A nanobody against a bacterial FERM domain-containing protein

The target is a FERM domain-containing protein from bacteria, and the shown chain may be only one domain of it. Its binding site poses a mixed chemical problem. Greasy and aromatic side chains on neighboring strands offer a surface that a binder can cover, but an acid and a histidine sit among them. Around this patch run loops that present bare backbone, prolines and charged groups of both signs. A binder must therefore bury hydrophobic surface without stranding polar groups. Every structure and every binding outcome described here was computed, not measured in a laboratory.

The binder is a nanobody, a single antibody domain of 116 residues that makes contact mainly through three loops, CDR1, CDR2 and CDR3. Numbering simply counts along each chain as shown, not by an antibody scheme.

Target sequence: MLDIERQAMQMLLAGDHPALETLRQQFEQCHVLARDITDVGFFATFEVRRDAPRIHSRQRLVIGDVCADVERLADGCGFLLFVDDGLLQMLECHLWGGDSLPPNARYTRFYYVHRRPPPRVTKTQKRDVEALYSLLEM

Starting nanobody sequence: QVQLQESGGGLVQAGGSLRLSCAASGNTFNIILMGWYRQAPGKEREFVAGIDFVTTHYADSVKGRFTISRDNAKNTVYLQMNSLKPEDTAVYYCAAIPTGARYRYWGQGTQVTVSS

In the starting model, CDR1 placed binder Ile32 against target Glu92 and His94, and binder Leu33 against target His94 and Trp96. In CDR2, Phe53 and Val54 covered the greasy patch around target Leu80, Asp52 hydrogen-bonded to target His94, and Thr55 lay on target Trp96 and Val113. In CDR3, Arg102 formed a salt bridge with target Asp36, while the Arg104 side chain hydrogen-bonded to the backbone of target Leu95 and Gly98. Framework residues Tyr37 and Phe47 added contacts around target Trp96 and Gly97. This design was the first baseline. Each trial changed the current baseline, and a variant replaced it only if it was predicted to bind better.

Trial 1 tested Ile32→Thr/Thr55→Asn/Tyr103→Phe, a variant predicted to show weaker binding than the baseline. In CDR1, Thr32 still touched target Glu92 and His94 and added a hydrogen bond to Glu92. In CDR2, Asn55 kept the contacts with target Trp96 and Val113 and gained a hydrogen bond to the backbone of Gly64. In CDR3, Tyr103 had rested on target Asp39, whereas Phe103 made only marginal contact there, and neighboring Arg102 lost its backbone hydrogen bond to Asp39. The new polar contacts evidently did not compensate, perhaps because Thr32 offers less greasy surface than isoleucine. The three mutations were not separated, and the baseline stayed.

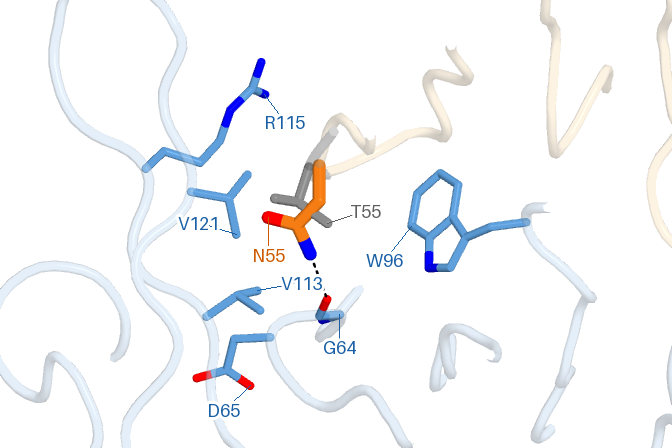
Thr55→Asn in close-up, with the old side chain in gray, the new one in orange, and target residues including Gly64, Trp96 and Val113 in blue. Dashes in these pictures mark polar contacts in a single prediction; the text goes by what most predictions agree on, which may be fewer bonds.

Trial 2 tested His57→Met/Tyr103→Arg, which, applied to this binder, was predicted to yield a tighter binder of the target. In CDR2, the His57 side chain had hydrogen-bonded to the backbone of target Asp75 and rested on Trp96. Met57 gave up that hydrogen bond, kept Trp96 and reached Lys123. In CDR3, Arg103 lost the contact with target Asp39 and only grazed Val40. Framework Trp106 also gained contact with target Gly98. A plausible reason is that methionine's greasy side chain suits the broad surface of Trp96, but the pair was not split. Both mutations were carried forward into a new baseline.

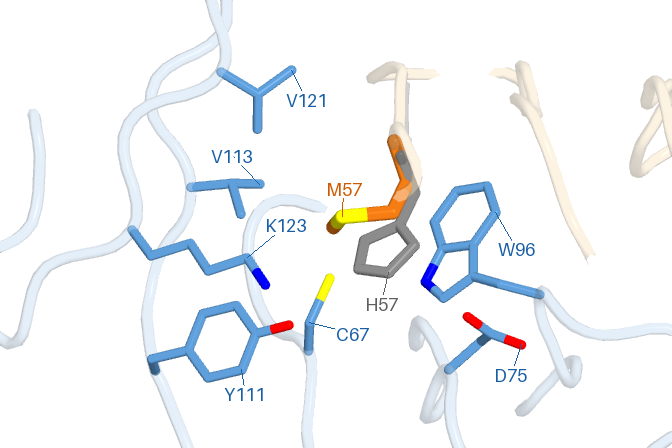
His57→Met in close-up, with target residues including Asp75, Trp96 and Lys123.

Trial 3 tested Leu33→Met/Arg103→Lys; had it gone ahead, the baseline was predicted to be matched as a binder of the target. Met33, in CDR1, covered the same target residues as Leu33, His94 and Trp96. Lys103, in CDR3, stayed at the fringe near target Val40, just as arginine had. Both mutations conserved character, one greasy for greasy and one positive for positive, which fits the lack of change. The baseline stayed.

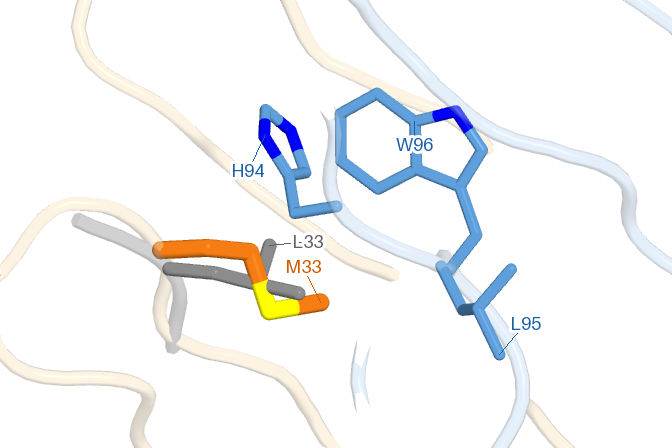
Leu33→Met in close-up, with target residues His94, Leu95 and Trp96.

Trial 4 tested Thr55→Ile/Arg103→Tyr. Outcome: binder likely on par with the baseline. In CDR2, Ile55 kept the contacts of Thr55 with target Trp96 and Val113. In CDR3, Tyr103 brushed target Asp39 and Val40, where Arg103 had brushed Val40 alone. Elsewhere, binder Arg45 and Arg104 gained salt bridges with target Asp99, while Tyr37 and Trp106 lost contact with Gly98. These gains and losses may have offset each other. The result also shows that a greasy side chain at 55 was tolerated in this pairing. The baseline stayed.

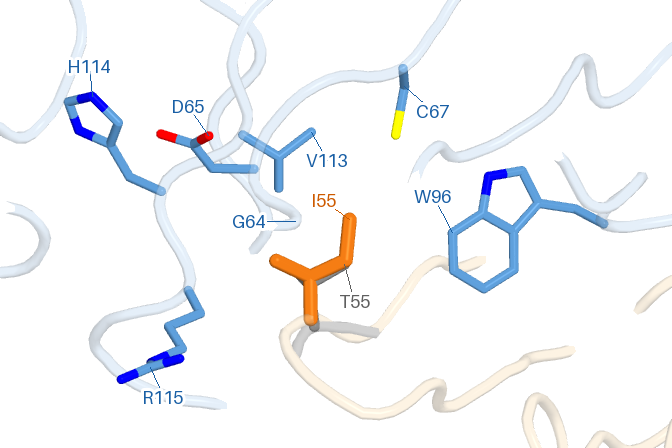
Thr55→Ile in close-up, with target residues including Trp96, Val113 and Arg115.

Trial 5 tested Asp52→Tyr/Phe53→Trp/Val54→Ile, three neighbors in CDR2. The predicted change in binding was a decrease, and a large one. Asp52 had hydrogen-bonded to target His94 and touched Trp96; Tyr52 turned instead to Gly78 and Leu80. Trp53 kept Leu80 and gained Val62 but lost Phe82. Ile54 held its backbone hydrogen bond to target Arg115 but lost the packing of Val54 on Val62, Gly64 and Leu80. Nearby, Ile32 lost Glu92 and Leu33 lost His94. The larger side chains probably crowded this part of the site, although no single one can be blamed. The baseline stayed.

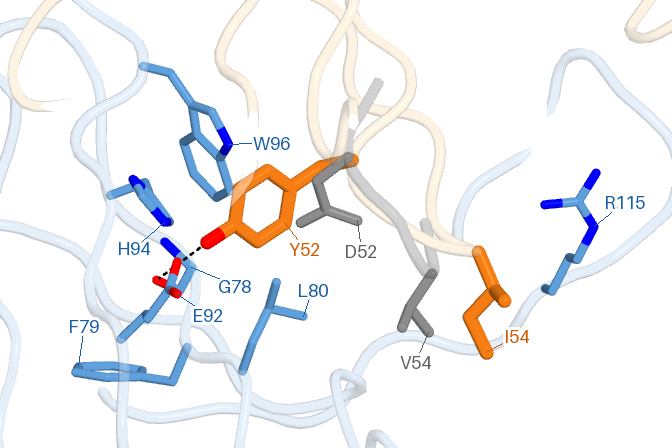
Asp52→Tyr and Val54→Ile in close-up, with target residues including Gly78, Leu80, His94 and Trp96.

Trial 6 tested Leu33→Tyr/Asp52→Glu. The interaction between the target and this variant was predicted to suffer badly. In CDR1, Tyr33 kept target Trp96 but lost His94. In CDR2, Glu52 lost the hydrogen bond to His94 and made only glancing contacts with Gly64, Leu80, His94 and Trp96. Ile32 also came away from both Glu92 and His94, while Phe53 and Val54 picked up contact with Arg115. Glutamate has the same charge as aspartate but is longer, so size may matter at 52; Tyr33 could equally be at fault. The baseline stayed.

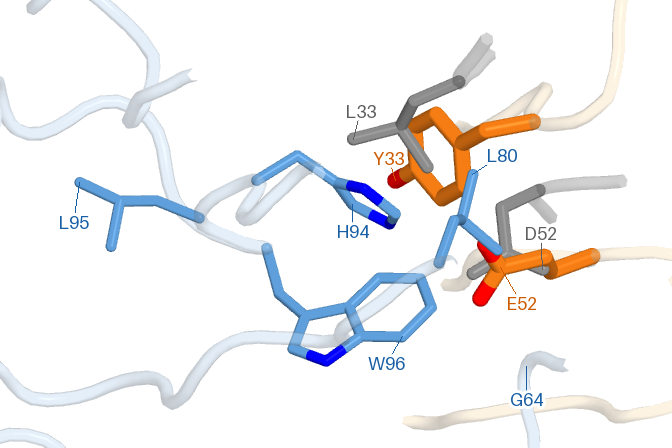
Leu33→Tyr and Asp52→Glu in close-up, with target residues including Leu80, His94 and Trp96.

Trial 7 tested Asp52→Glu/Thr55→His, both in CDR2, and this variant was predicted to show far weaker binding than the baseline. Here Glu52 kept its hydrogen bond to target His94 and its contact with Trp96, though it no longer packed against His94. His55 held on to target Trp96 and Val113, as Thr55 had. Ile32 again left Glu92 and His94, this time for Leu80. The direct contacts were largely preserved, so they do not explain so large a predicted loss. The baseline stayed.

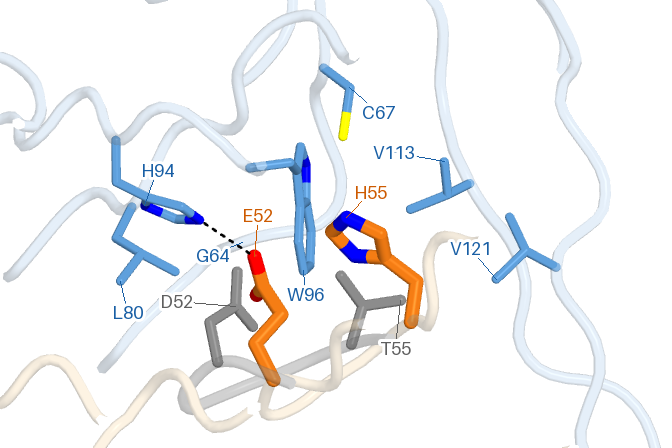
Asp52→Glu and Thr55→His in close-up, with target residues including His94, Trp96 and Val113.

Trial 8 tested Gly50→Ser/Arg102→Asn, which, applied to this binder, was predicted to yield a looser binder of the target. Gly50, in CDR2, had only skimmed target Trp96; Ser50 made fuller contact. In CDR3, Arg102 had a salt bridge with target Asp36, a side-chain hydrogen bond to the backbone of Ile37 and a backbone hydrogen bond with Asp39. Asn102 kept only its contact with Thr38. New hydrogen bonds from Thr99 and Gly100 to target Glu92 did not rescue the variant. Loss of the charge pairing is one possible reason, but the added side chain at 50 is another. The baseline stayed.

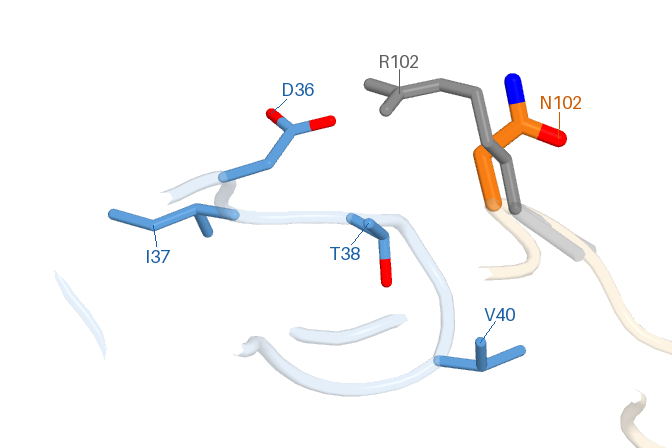
Arg102→Asn in close-up, with target residues Asp36, Ile37, Thr38 and Val40.

Trial 9 tested Leu33→Glu/Gly50→Lys/Val54→Ser; had it gone ahead, the baseline was predicted to remain much the better binder of the target. The model gave no trustworthy placement for this variant, so there are no new contacts to interpret. In the baseline, Leu33 covered target His94 and Trp96, Gly50 skimmed Trp96, and Val54 covered Val62, Gly64 and Leu80. The trio put charge or polarity where the binder had been greasy or bare, which is a likely reason for the failure. The baseline stayed.

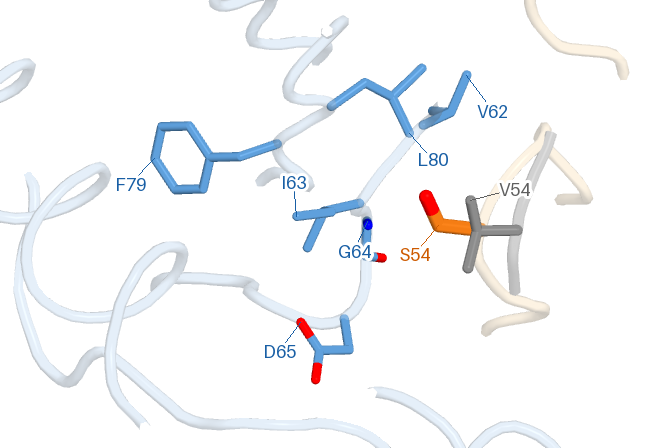
Val54→Ser laid onto the earlier design's pose, with target residues including Val62, Gly64 and Leu80.

Trial 10 tested Leu33→Met/Arg102→Asn. Outcome: binder likely on par with the baseline. Met33 again covered target His94 and Trp96. In CDR3, Asn102 lost the salt bridge with target Asp36 and the side-chain hydrogen bond to Ile37, but it kept contact with Thr38 and the backbone hydrogen bond with Asp39. The salt bridge therefore looks dispensable in this pairing, unless Met33 made up for its loss. The baseline stayed.

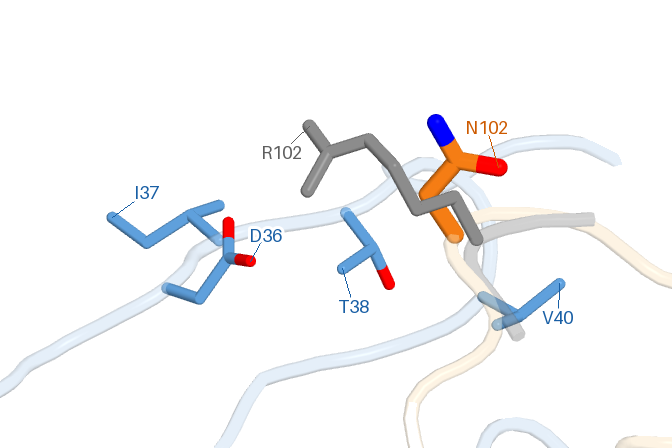
Arg102→Asn in close-up, with target residues Asp36, Ile37, Thr38 and Val40.

Trial 11 tested Phe53→Leu/Gly100→Arg/Arg102→Asp. The predicted change in binding was an increase. In CDR2, Leu53 kept target Leu80 and Phe82 and added Val62. In CDR3, Gly100 had made no steady contact, whereas Arg100 packed against Phe43 and Met90 and made a backbone hydrogen bond to Glu92. Asp102 gave up the salt bridge and hydrogen bonds of Arg102 and kept only Thr38. Ile32 also gained Leu80, and Thr99 a hydrogen bond to Glu92. The added contacts around 53 and 100 may outweigh those lost at 102, but the individual shares are unknown. All three mutations were carried forward into a new baseline.

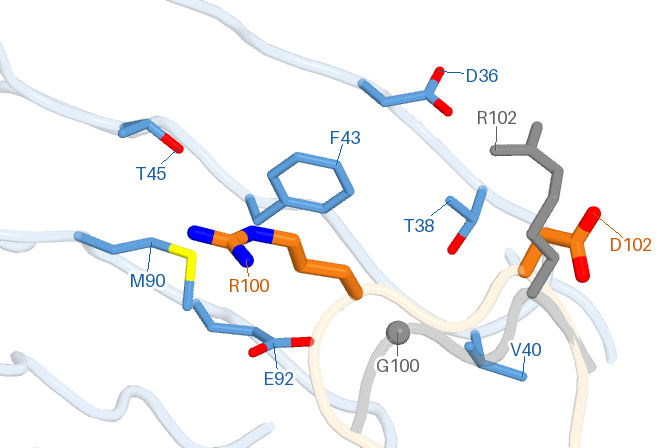
Gly100→Arg and Arg102→Asp in close-up, with target residues including Asp36, Thr38, Phe43, Met90 and Glu92.

Trial 12 tested Leu53→Gly/Val54→Ile/Thr55→Asp, again three neighbors in CDR2. The interaction between the target and this variant was predicted to suffer badly. Leu53 had covered target Val62, Leu80 and Phe82; Gly53 made no steady contact at all. Ile54 kept Val62 and Gly64 but lost the backbone hydrogen bond to Arg115. Asp55 kept Val113 and lost Trp96. Glycine has no side chain with which to fill the greasy patch, a likely contributor, though the other two mutations may also have done harm. The baseline stayed.

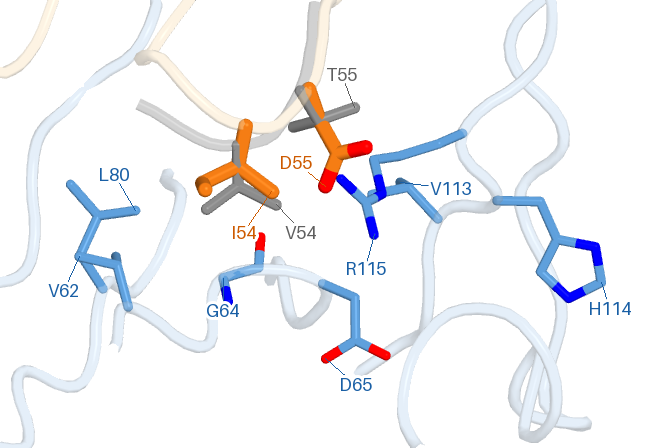
Val54→Ile and Thr55→Asp in close-up, with target residues including Val62, Gly64, Val113 and Arg115.

Trial 13 tested Pro98→His/Arg100→Glu/Arg104→Tyr, all in CDR3, and this variant was predicted to show far weaker binding than the baseline. No reliable placement came out of the model. In the baseline, Pro98 just reached target Glu92, Arg100 packed against Phe43 and Met90, and the Arg104 side chain hydrogen-bonded to the backbone of Leu95 and Gly97. Glu100 would bring negative charge close to target Glu92, so repulsion is a plausible part of the explanation. The baseline stayed.

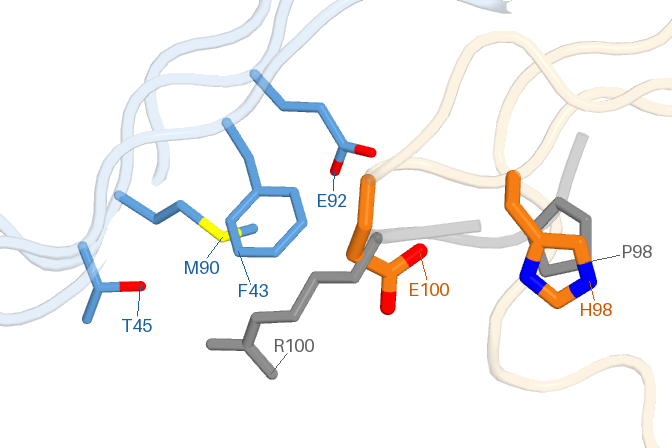
Pro98→His and Arg100→Glu laid onto the earlier design's pose, with target residues Phe43, Thr45, Met90 and Glu92.

Trial 14 tested Gly50→Arg/Arg104→Pro, which, applied to this binder, was predicted to yield a much looser binder of the target. Again the model offered no dependable placement. Gly50 had sat lightly beside target Trp96, where arginine is far bulkier. Arg104 had used its side chain to hydrogen-bond to the backbone of target Leu95 and Gly97, which proline's side chain cannot do. Either change could account for the loss. The baseline stayed.

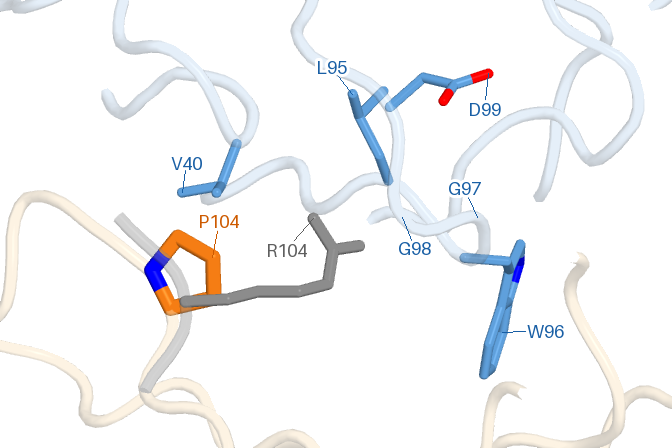
Arg104→Pro laid onto the earlier design's pose, with target residues including Leu95, Gly97 and Asp99.

Trial 15 tested Thr56→Ser/Tyr58→Lys, both in CDR2; had it gone ahead, the baseline was predicted to be matched as a binder of the target. Ser56 kept the light touch of Thr56 on target Trp96 and Val121. Tyr58 had rested on target Pro119 and Val121, and Lys58 made no steady contact. Binder Ala101 gained a backbone hydrogen bond to target Thr38. The contact from Tyr58 therefore seems to contribute little, or its loss was offset elsewhere. The baseline stayed.

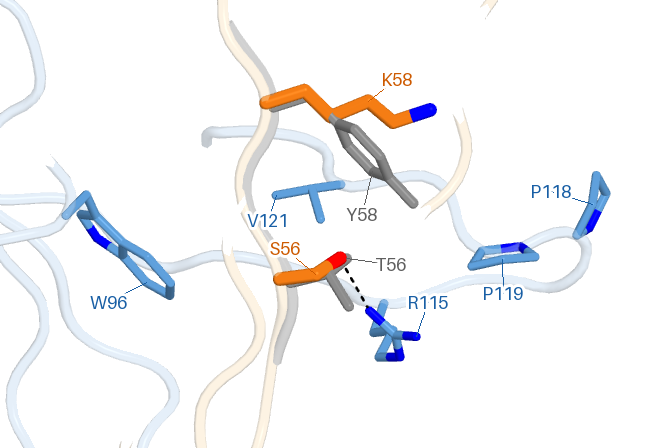
Thr56→Ser and Tyr58→Lys in close-up, with target residues including Trp96, Pro119 and Val121.

Trial 16 tested Asp52→Asn/Thr99→Val. Outcome: binder likely on par with the baseline. In CDR2, Asn52 kept the hydrogen bond to target His94 and the contact with Trp96. In CDR3, Val99 lost the hydrogen bond of Thr99 to target Glu92 and only grazed Phe82, Met90 and Glu92. Asparagine is close to aspartate in size but uncharged, so the negative charge at 52 appears less important than a compact polar side chain. The baseline stayed.

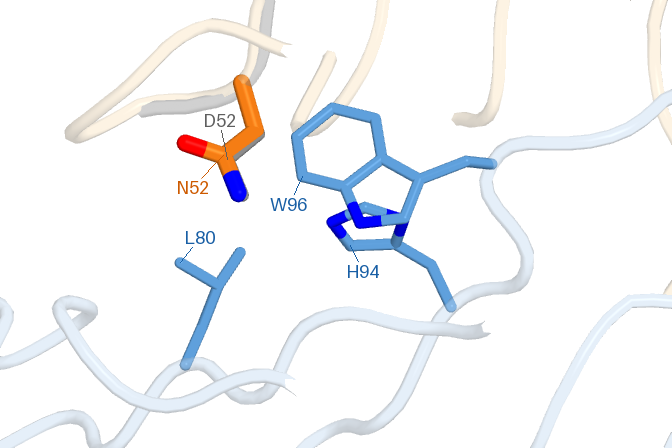
Asp52→Asn in close-up, with target residues Leu80, His94 and Trp96.

Trial 17 tested Leu33→Ile/Val54→Ile/Thr56→Ser. The predicted change in binding was a decrease. Ile33 still covered target His94 and Trp96, and Ile54 kept Val62 and Gly64 and added Leu80, but lost the backbone hydrogen bond to Arg115. Ser56 stayed at the edge. Around them, Ile32 lost His94, Thr55 lost Val113, and Arg100 lost its backbone hydrogen bond to Glu92. Those scattered losses may explain the result, but not which mutation caused it. The baseline stayed.

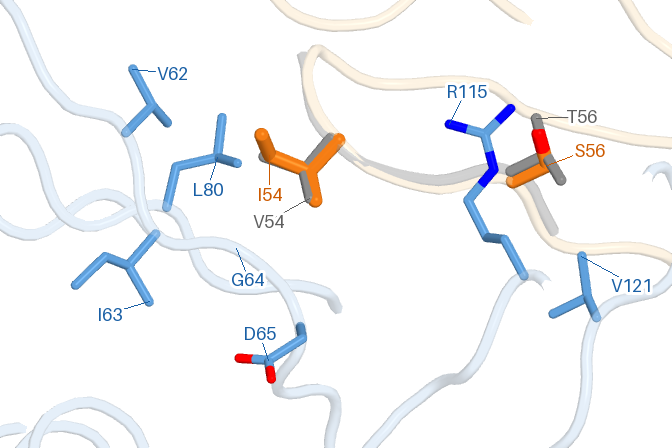
Val54→Ile and Thr56→Ser in close-up, with target residues including Val62, Leu80, Arg115 and Val121.

Trial 18 tested Ile32→Leu/Leu33→Val/Thr99→Ile. The interaction between the target and this variant was predicted to be unaffected. In CDR1, Leu32 kept target Leu80, Glu92 and His94 and added Phe82, while Val33 still covered His94 and Trp96. In CDR3, Ile99 traded the hydrogen bond to Glu92 for contact with Phe82. Leu53 lost Leu80, but Asp52 gained it. One greasy side chain replaced another at 32 and 33, which fits the level outcome. The baseline stayed.

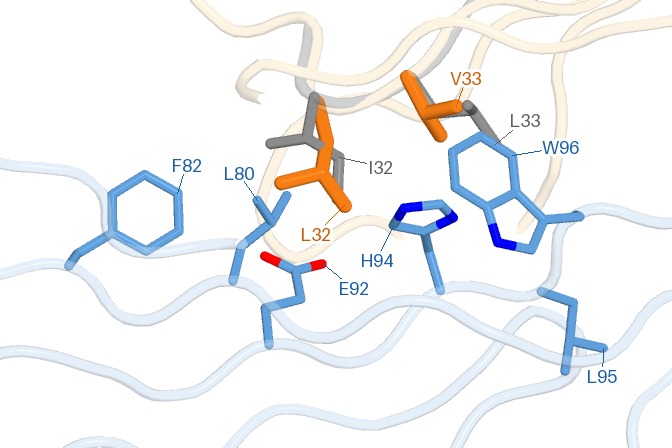
Ile32→Leu and Leu33→Val in close-up, with target residues including Leu80, Phe82, His94 and Trp96.

The overall best was the variant from trial 11, predicted to bind far better than the starting design. It carries five mutations: His57→Met/Tyr103→Arg from trial 2 and Phe53→Leu/Gly100→Arg/Arg102→Asp from trial 11.

Final nanobody sequence: QVQLQESGGGLVQAGGSLRLSCAASGNTFNIILMGWYRQAPGKEREFVAGIDLVTTMYADSVKGRFTISRDNAKNTVYLQMNSLKPEDTAVYYCAAIPTRADRRYWGQGTQVTVSS

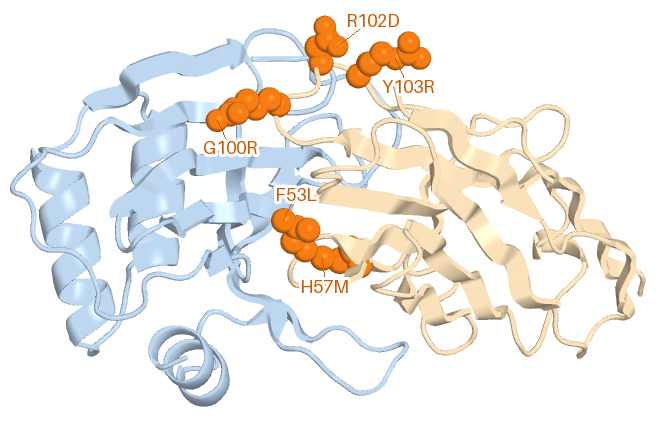
The whole final complex, with the target in pale blue, the binder in pale orange, and the side chains that differ from the start as orange spheres.

What does this target want from a binder? The predictions favor a greasy center. Binder positions 32 and 33 do best with medium-sized hydrophobic side chains facing target Leu80, His94 and Trp96: leucine was tolerated at 32, and methionine or valine at 33, while variants with tyrosine or glutamate at 33 fared far worse. Position 53 favors leucine over target Val62, Leu80 and Phe82, and Val54 is best left alone, since every variant that changed it lost ground, always alongside other mutations.

Position 52 calls for a compact polar side chain near target His94. Aspartate and asparagine served, whereas both variants with glutamate and the one with tyrosine were predicted to be far worse. At 55, threonine or isoleucine suits target Trp96 and Val113; the variants with asparagine, histidine or aspartate all lost, though never alone. Methionine at 57 and arginine at 100 belong to the improved designs, but neither was tested by itself.

Arg104 is worth keeping for its hydrogen bonds to the target's backbone, and Gly50 for its small size, because every variant that altered either one was predicted to be weaker. Positions 58, 99, 102 and 103 look more forgiving. Above all, the predictions advise against charge in the greasy center, bulk at 50 or 52, and negative charge at 100 near target Glu92.